Scientist: The target is the response regulator receiver protein from Verrucomicrobiota: MTETKTNCSHPVKNSGALIYVVDDEPMLLELATVILEPQGHNIKSFRDPEVALQTYAKANPKPAVLITDYAMHTMNGMELIEQFRRIDPNQKILLVSGTVGEDIFQNAPAKPDHFLAKPYQASELIDVVASLLKQQPR

The starting binder is a nanobody, numbered sequentially along its chain: QVQLVETGGGLVQPGGSLKLSCAASGSISNFLLTGWYRQAPGKQRELVATMSDSGSTKSEDSVKGRFTISRDNAKNTVYLQMNSLKPEDTAVYYCNAAHSEELGLGYWGQGTQVTVSS

Predicted starting complex, target first:
């Protein structure tokens, strides 16, 4: 019997999936929470991609889904995806962007599992996250 | 398409109060999240307070207990009640909204100046 990870030893009222959201705009972080927490998910938000990376490296368990914006001050979302995939090649990642097209992904060393274009509707975010959660881990 | 207009700024003495208004060109029931930001001279714009469509509110620690966000759906207006004002609160105040059908693109007003000075 291998050591099994016990996520919670007590009743948890809100036991949905753990999701990280990275965006340097604070209202967009809160918006993700407003949309996703009613679905039962637990949201951890980061304005600073470096803090997100540091937290991720130490996290156990890792988030089921990572959501990142493309346009950020110190590091764009594609750079962040590369850093996360160096830590865990199997991390499921949703990229949200209003400024870049799919061409940016053709030669990228690490690609998001899904892309969501701005503007979007709340149902689209909910559905993409649900879809990512259903996909098989690798 | 949605227009936001901030009013209610002005000059006030330390310890005073102001109530800011953000009038929307359309129904605010379409806003999943509304918020107030401020920008002091030479500083980055910072979030001050938010309100969700469910009425849940949050405020930043620097203004907690002094600033209250509220709304009047009949007037399509969001408010920021500011009490116990300090010189550090001097800034241009902006409202912002996340429209339910156009998420990820914020709507900004033009701002209203608040000056706290003796």

Colleague: Every structure and binding outcome here comes from computation, with no experimental measurement behind it.

Scientist: What happens with L33Y/G35W in CDR1, together with S100W in CDR3?

Colleague: Predicted affinity falls sharply. In the parent sequence, the binder's L33 rests against target M27, E30 and L31, while its G35 grazes M27. The mutant cannot be placed reliably on the target. Aromatic rings may crowd this surface, but no single substitution can be blamed.

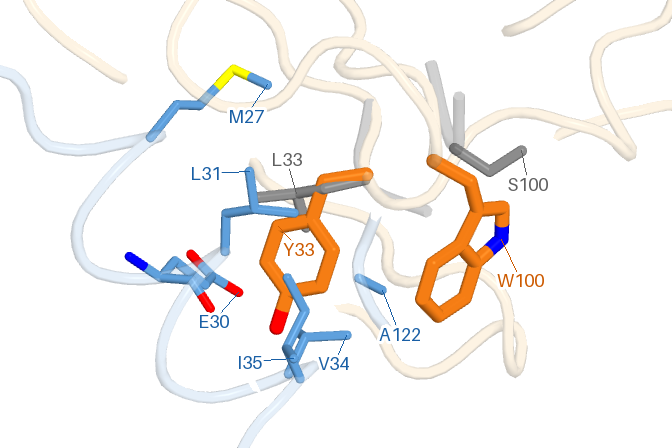
L33Y and S100W are laid onto the parent's pose near target M27, L31 and A122, with old side chains gray, new ones orange and target residues blue. The close-ups each come from a single predicted structure, whose polar contacts are dashed; the text follows the consensus of the predictions, so the two can differ.

Scientist: And T34I/G35N, with K58L in CDR2?

Colleague: That is predicted to be very damaging. Binder T34 and G35 originally brush target M27, and K58 lies near target E30. Leucine removes a positive charge beside that acid, and asparagine needs more room than glycine, though the mutant's pose is too uncertain to check either explanation.

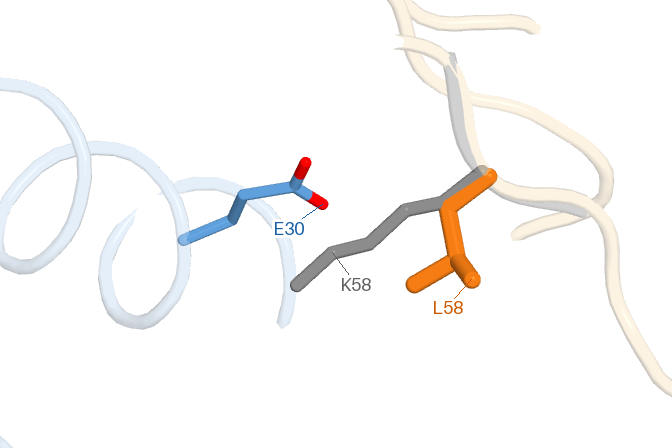
K58L is overlaid on the parent's pose beside target E30.

Scientist: How does L33K/G35D/T50S fare?

Colleague: It is expected to be a much weaker binder, again without a dependable pose. The parent's T50, in CDR2, hydrogen-bonds to target E30, which serine could also do. I suspect the two new charges more, since they would sit by the nonpolar target M27.

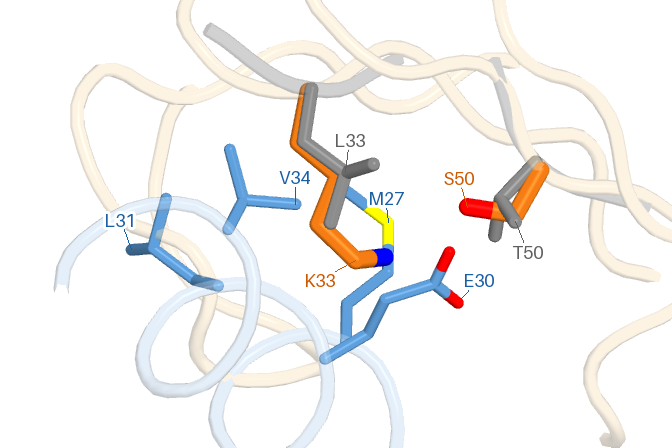
L33K and T50S are superimposed on the parent's pose near target M27, E30 and L31.

Scientist: What about I28T/L32D/E102R?

Colleague: This mutant underperforms badly in silico. Binder L32 leans on target L31 and I35, whereas aspartate only skims the area, plausibly because its charge suits those hydrocarbons poorly. The binder's R102 gains a firmer contact with target P119, and its position 28 makes no lasting contact either way. Target E30 trades the hydrogen bond from T50 for a salt bridge with K58.

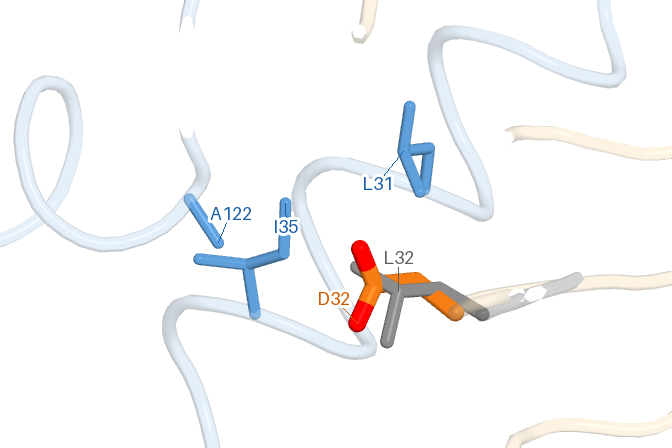
L32D is shown with target L31, I35 and A122.

Scientist: Within CDR3, what does S100P/G104D/L105V do?

Colleague: It is computed to be unfavorable. Binder P100 gains a backbone hydrogen bond to target A122, and D104, like the glycine, makes only glancing contact. Position 105 leaves target P119 for E25, M27 and L28, while the binder's L103 loses target L31. The loop seems to rearrange at a net cost.

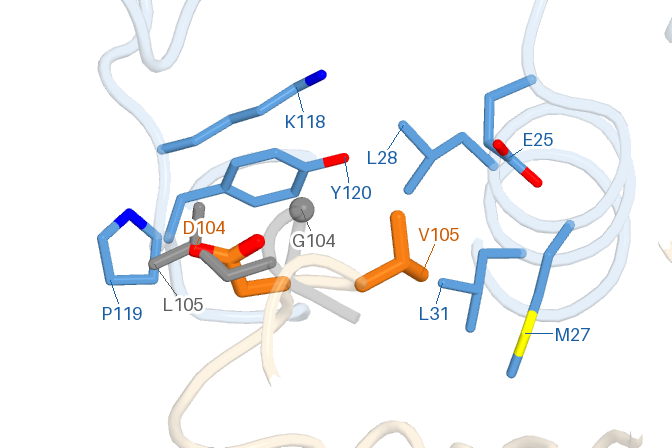
L105V and G104D appear with target residues including E25, M27, L28 and P119.

Scientist: And S52V in CDR2, with A98I/E102R in CDR3?

Colleague: Predicted affinity rises, and this becomes the parent sequence. Binder V52 settles against target V34, which serine only brushed. I98 keeps alanine's contact with target L31 and also reaches M27, and R102 lies against target P119. The binder's K58 forms a salt bridge with target E30, although T50 loses its hydrogen bond and L32 shifts from target L31 and I35 to V34. Fuller coverage of nonpolar surface is a likely reason, but the substitutions share the credit.

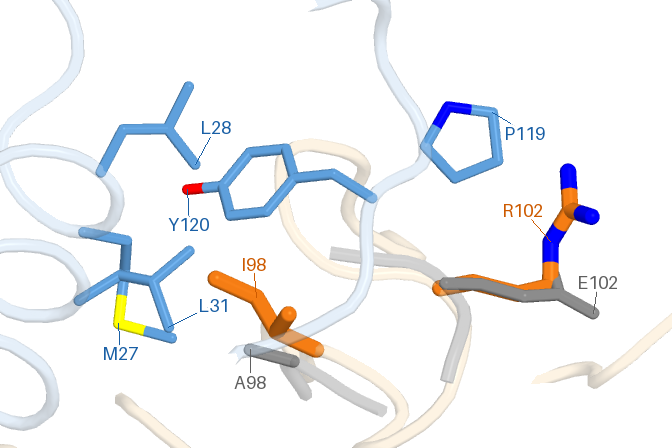
A98I and E102R are shown with target M27, L31 and P119.

Scientist: Where does L33H/T50L/G104L stand against that parent?

Colleague: It is predicted to be severely damaging, and no trustworthy pose emerges. Histidine puts a polar ring where binder L33 meets target M27, E30 and L31. The parent's T50 lies close to target M27 and E30, and its G104 close to L28 and Y120, so leucines there may lack room.

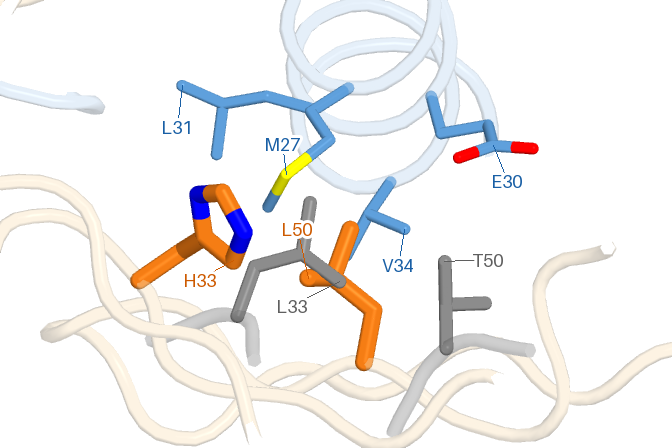
L33H and T50L are shown near target M27, E30, L31 and V34.

Scientist: What comes of S29L/L32D/S100Q?

Colleague: Predicted affinity drops steeply. Binder position 32 gives up target V34, and the aspartate merely grazes target L31. The binder's L29 makes no stable contact, and its Q100 only brushes target Q121. L32D is again a suspect, though it never appears alone.

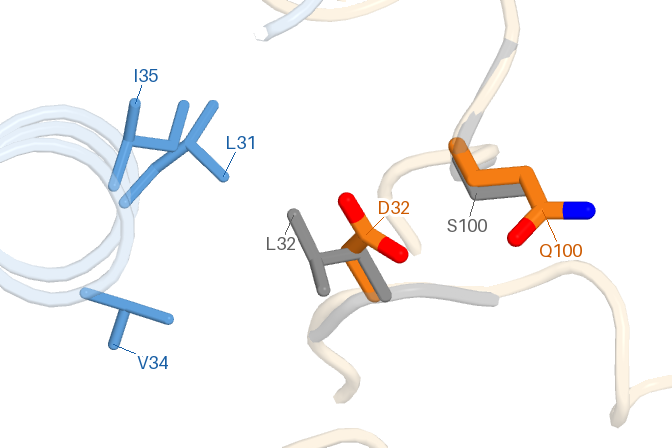
L32D and S100Q are drawn with target L31, V34 and I35.

Scientist: How about L32K/R102S/L103A?

Colleague: That is computed to be strongly unfavorable. Binder L103 sits among target L31, Y120, Q121 and A122. Alanine keeps the backbone hydrogen bond to Y120 but touches only that residue, presumably leaving nonpolar surface uncovered. The binder's K32 moves from target V34 to L31, S102 still meets target P119, and E101 loses its backbone hydrogen bond to target Q121.

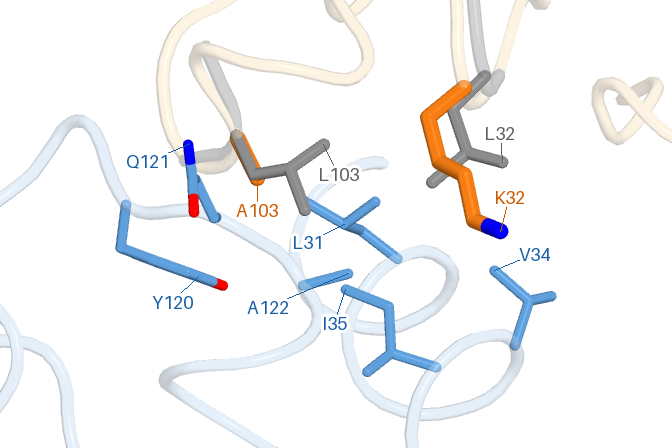
L103A and L32K are shown with target L31, V34, Y120 and A122.

Scientist: And F31L in the binder's CDR1, with S100L/G106Q in CDR3?

Colleague: The combination is predicted to be advantageous, so it is carried forward as the parent sequence. Binder Q106 reaches target E25 and L28, where glycine had no steady contact. Glutamine suits such a mixed spot, with methylenes for the leucine and a polar tip for the acid. The binder's L100 only skims target Q121, and its position 31 makes no lasting contact. Binder T50 also gains target M27, while L103 eases off target Q121. Q106 offers the clearest explanation, but it is not isolated.

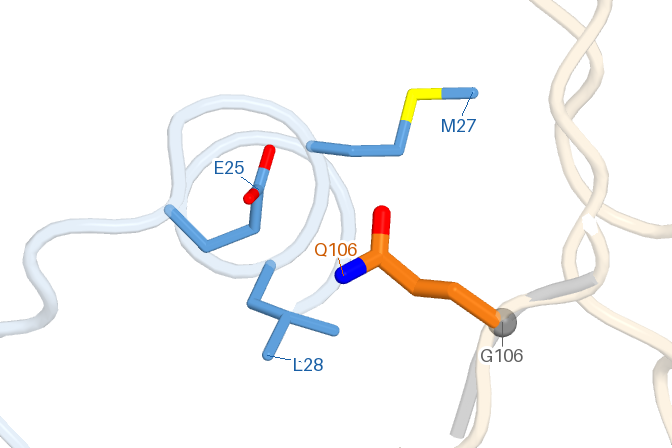
G106Q is shown beside target E25, M27 and L28.

Scientist: From there, what does L33K/G35E/L100R give?

Colleague: A far weaker binder is expected, with no reliable placement. Binder L33 and G35 both border target M27, so this again brings charges to a nonpolar side chain. The parent's L100 has little contact to lose, and arginine's effect there is unknown.

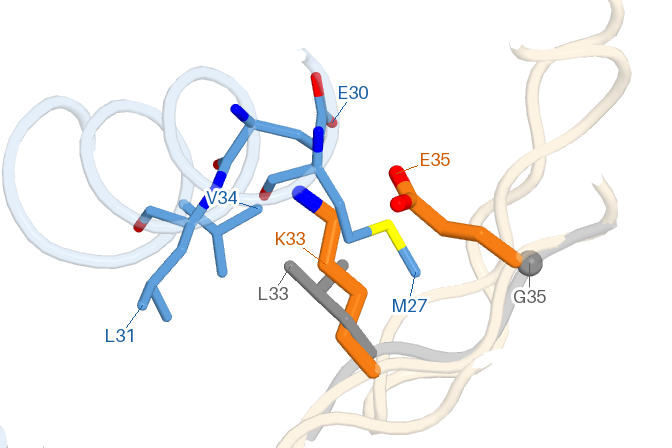
L33K and G35E are laid onto the parent's pose near target M27, E30 and L31.

Scientist: What about L32H/T34L/L103F?

Colleague: It underperforms in silico by a wide margin. Binder F103 retains the leucine's contacts with target L31, I35, Y120 and A122, and L34 grazes target M27 as threonine did. However, the binder's H32 lets go of target V34, Q106 loses target E25 and L28, and E101 loses its bond to target Q121. The ring may fit only by displacing its neighbors, or the histidine may be responsible.

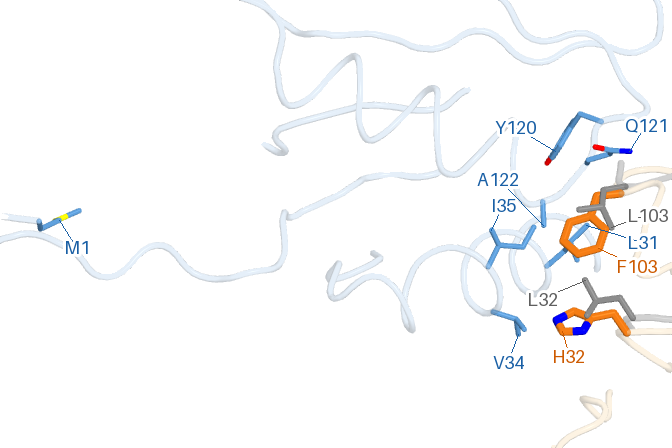
L103F and L32H appear with target L31, V34, I35, Y120 and A122.

Scientist: And L33K/I98V/L103V?

Colleague: Predicted affinity falls a long way. Binder K33 forms a salt bridge with target E30 and keeps M27, but it loses target L31, as does the shorter V98. The binder's V103 no longer reaches target I35, and both L32 and V52 come off target V34. The salt bridge apparently cannot make up for so much lost nonpolar contact.

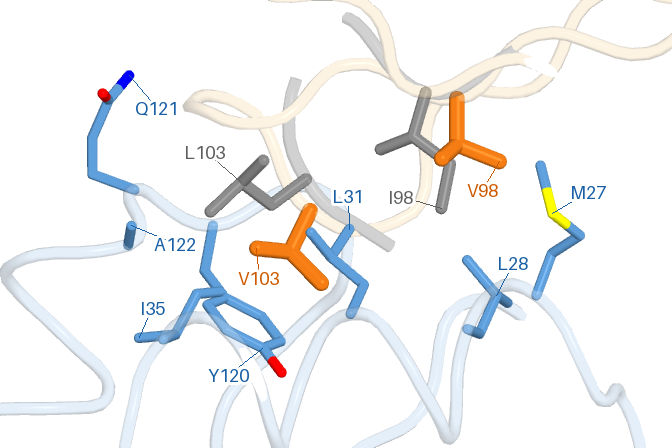
L103V and I98V are shown with target M27, L31, I35 and Y120.

Scientist: How does L33F/N96S/L103A compare?

Colleague: It is computed to be highly unfavorable. Binder F33 keeps the leucine's partners and adds target V34, though L32 loses that residue. The binder's S96, in CDR3, still meets target M27. A103 again holds only target Y120, giving up L31, I35 and A122. New hydrogen bonds from binder T50 to target E30 and from L100's backbone to target A122 do not seem to compensate.

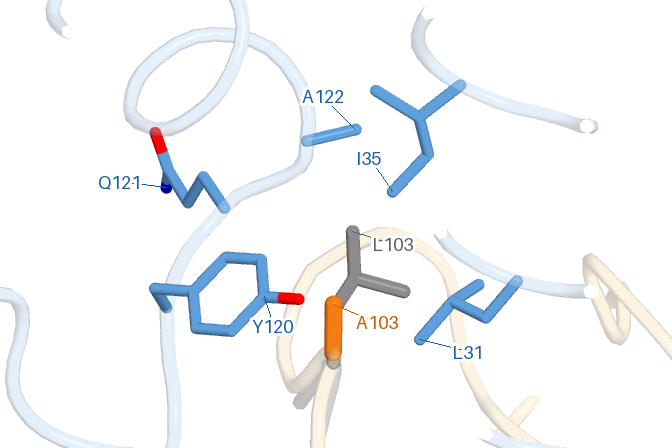
L103A is drawn with target L31, I35, Y120, Q121 and A122.

Scientist: What happens with G35W/D53Q/K58H?

Colleague: This is predicted to be deeply damaging. The parent's D53, in CDR2, has no stable target contact, but its K58 pairs with target E30, and a shorter, mostly neutral histidine is a poor stand-in. Tryptophan may also crowd target M27. As with every mutant that replaces binder G35, the pose is unresolved, which hints that this position has little room.

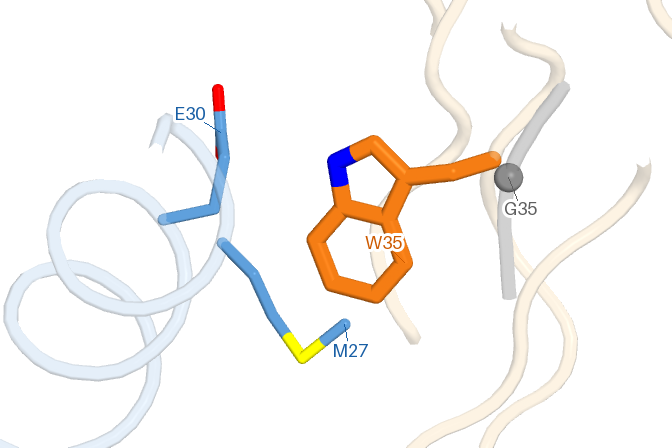
G35W is shown near target M27 and E30.

Scientist: And I98A/L100S/Q106G, which restores three starting residues?

Colleague: It is expected to be a markedly weaker binder. Binder A98 keeps target L31 but loses M27, and G106 gives up target E25 and L28, although S100 gains a backbone hydrogen bond to target A122. Framework Y37 loses its hydrogen bonds to target E25 and the M27 backbone, while binder Q44 and R45 meet target R47. That suggests the nanobody shifts without the larger CDR3 side chains.

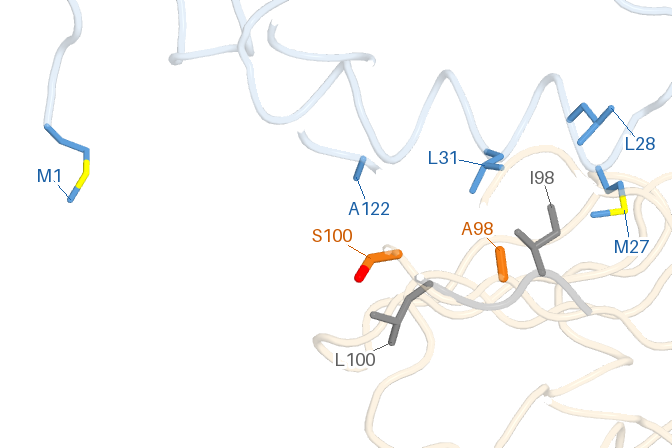
I98A and L100S are shown with target M27, L28, L31 and A122.

Scientist: Which design is best overall?

Colleague: The one carrying F31L/S52V/A98I/S100L/E102R/G106Q, which far outperforms the start in silico and has a confidently predicted interface: QVQLVETGGGLVQPGGSLKLSCAASGSISNLLLTGWYRQAPGKQRELVATMVDSGSTKSEDSVKGRFTISRDNAKNTVYLQMNSLKPEDTAVYYCNAIHLERLGLQYWGQGTQVTVSS

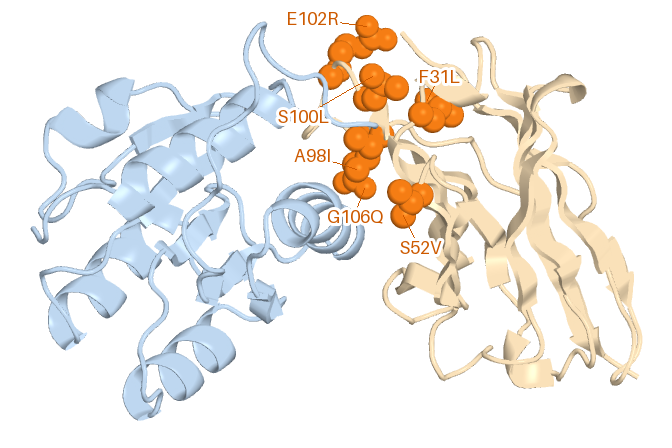
The final complex shows the target in pale blue and the binder in pale orange, with side chains that differ from the start as orange spheres.

Scientist: So what does this target want from a binder?

Colleague: The predictions favor nonpolar coverage of its helical surface. Binder L33 and I98 cover target M27 and L31, with T50 and N96 also against M27, while L32 and V52 cover target V34. Leucine at binder position 103 spans target L31, I35, Y120 and A122 and bonds to the Y120 backbone. Binder R102 and L105 lie against target P119, and framework L47 against target P26.

Polar partners are favored around the edge: binder Y37 hydrogen-bonding to target E25 and the M27 backbone, K58 pairing with target E30, Q106 beside target E25 and L28, and E101 making a backbone hydrogen bond to target Q121.

The predictions argue against charged or polar residues at binder positions 32 and 33, any side chain at 35, smaller residues at 98 or 103, and removing the charge at 58. Aromatic replacements at 33 and 103 also appear only in weaker-ranked mutants. Because substitutions always come in groups, each of these preferences remains an inference.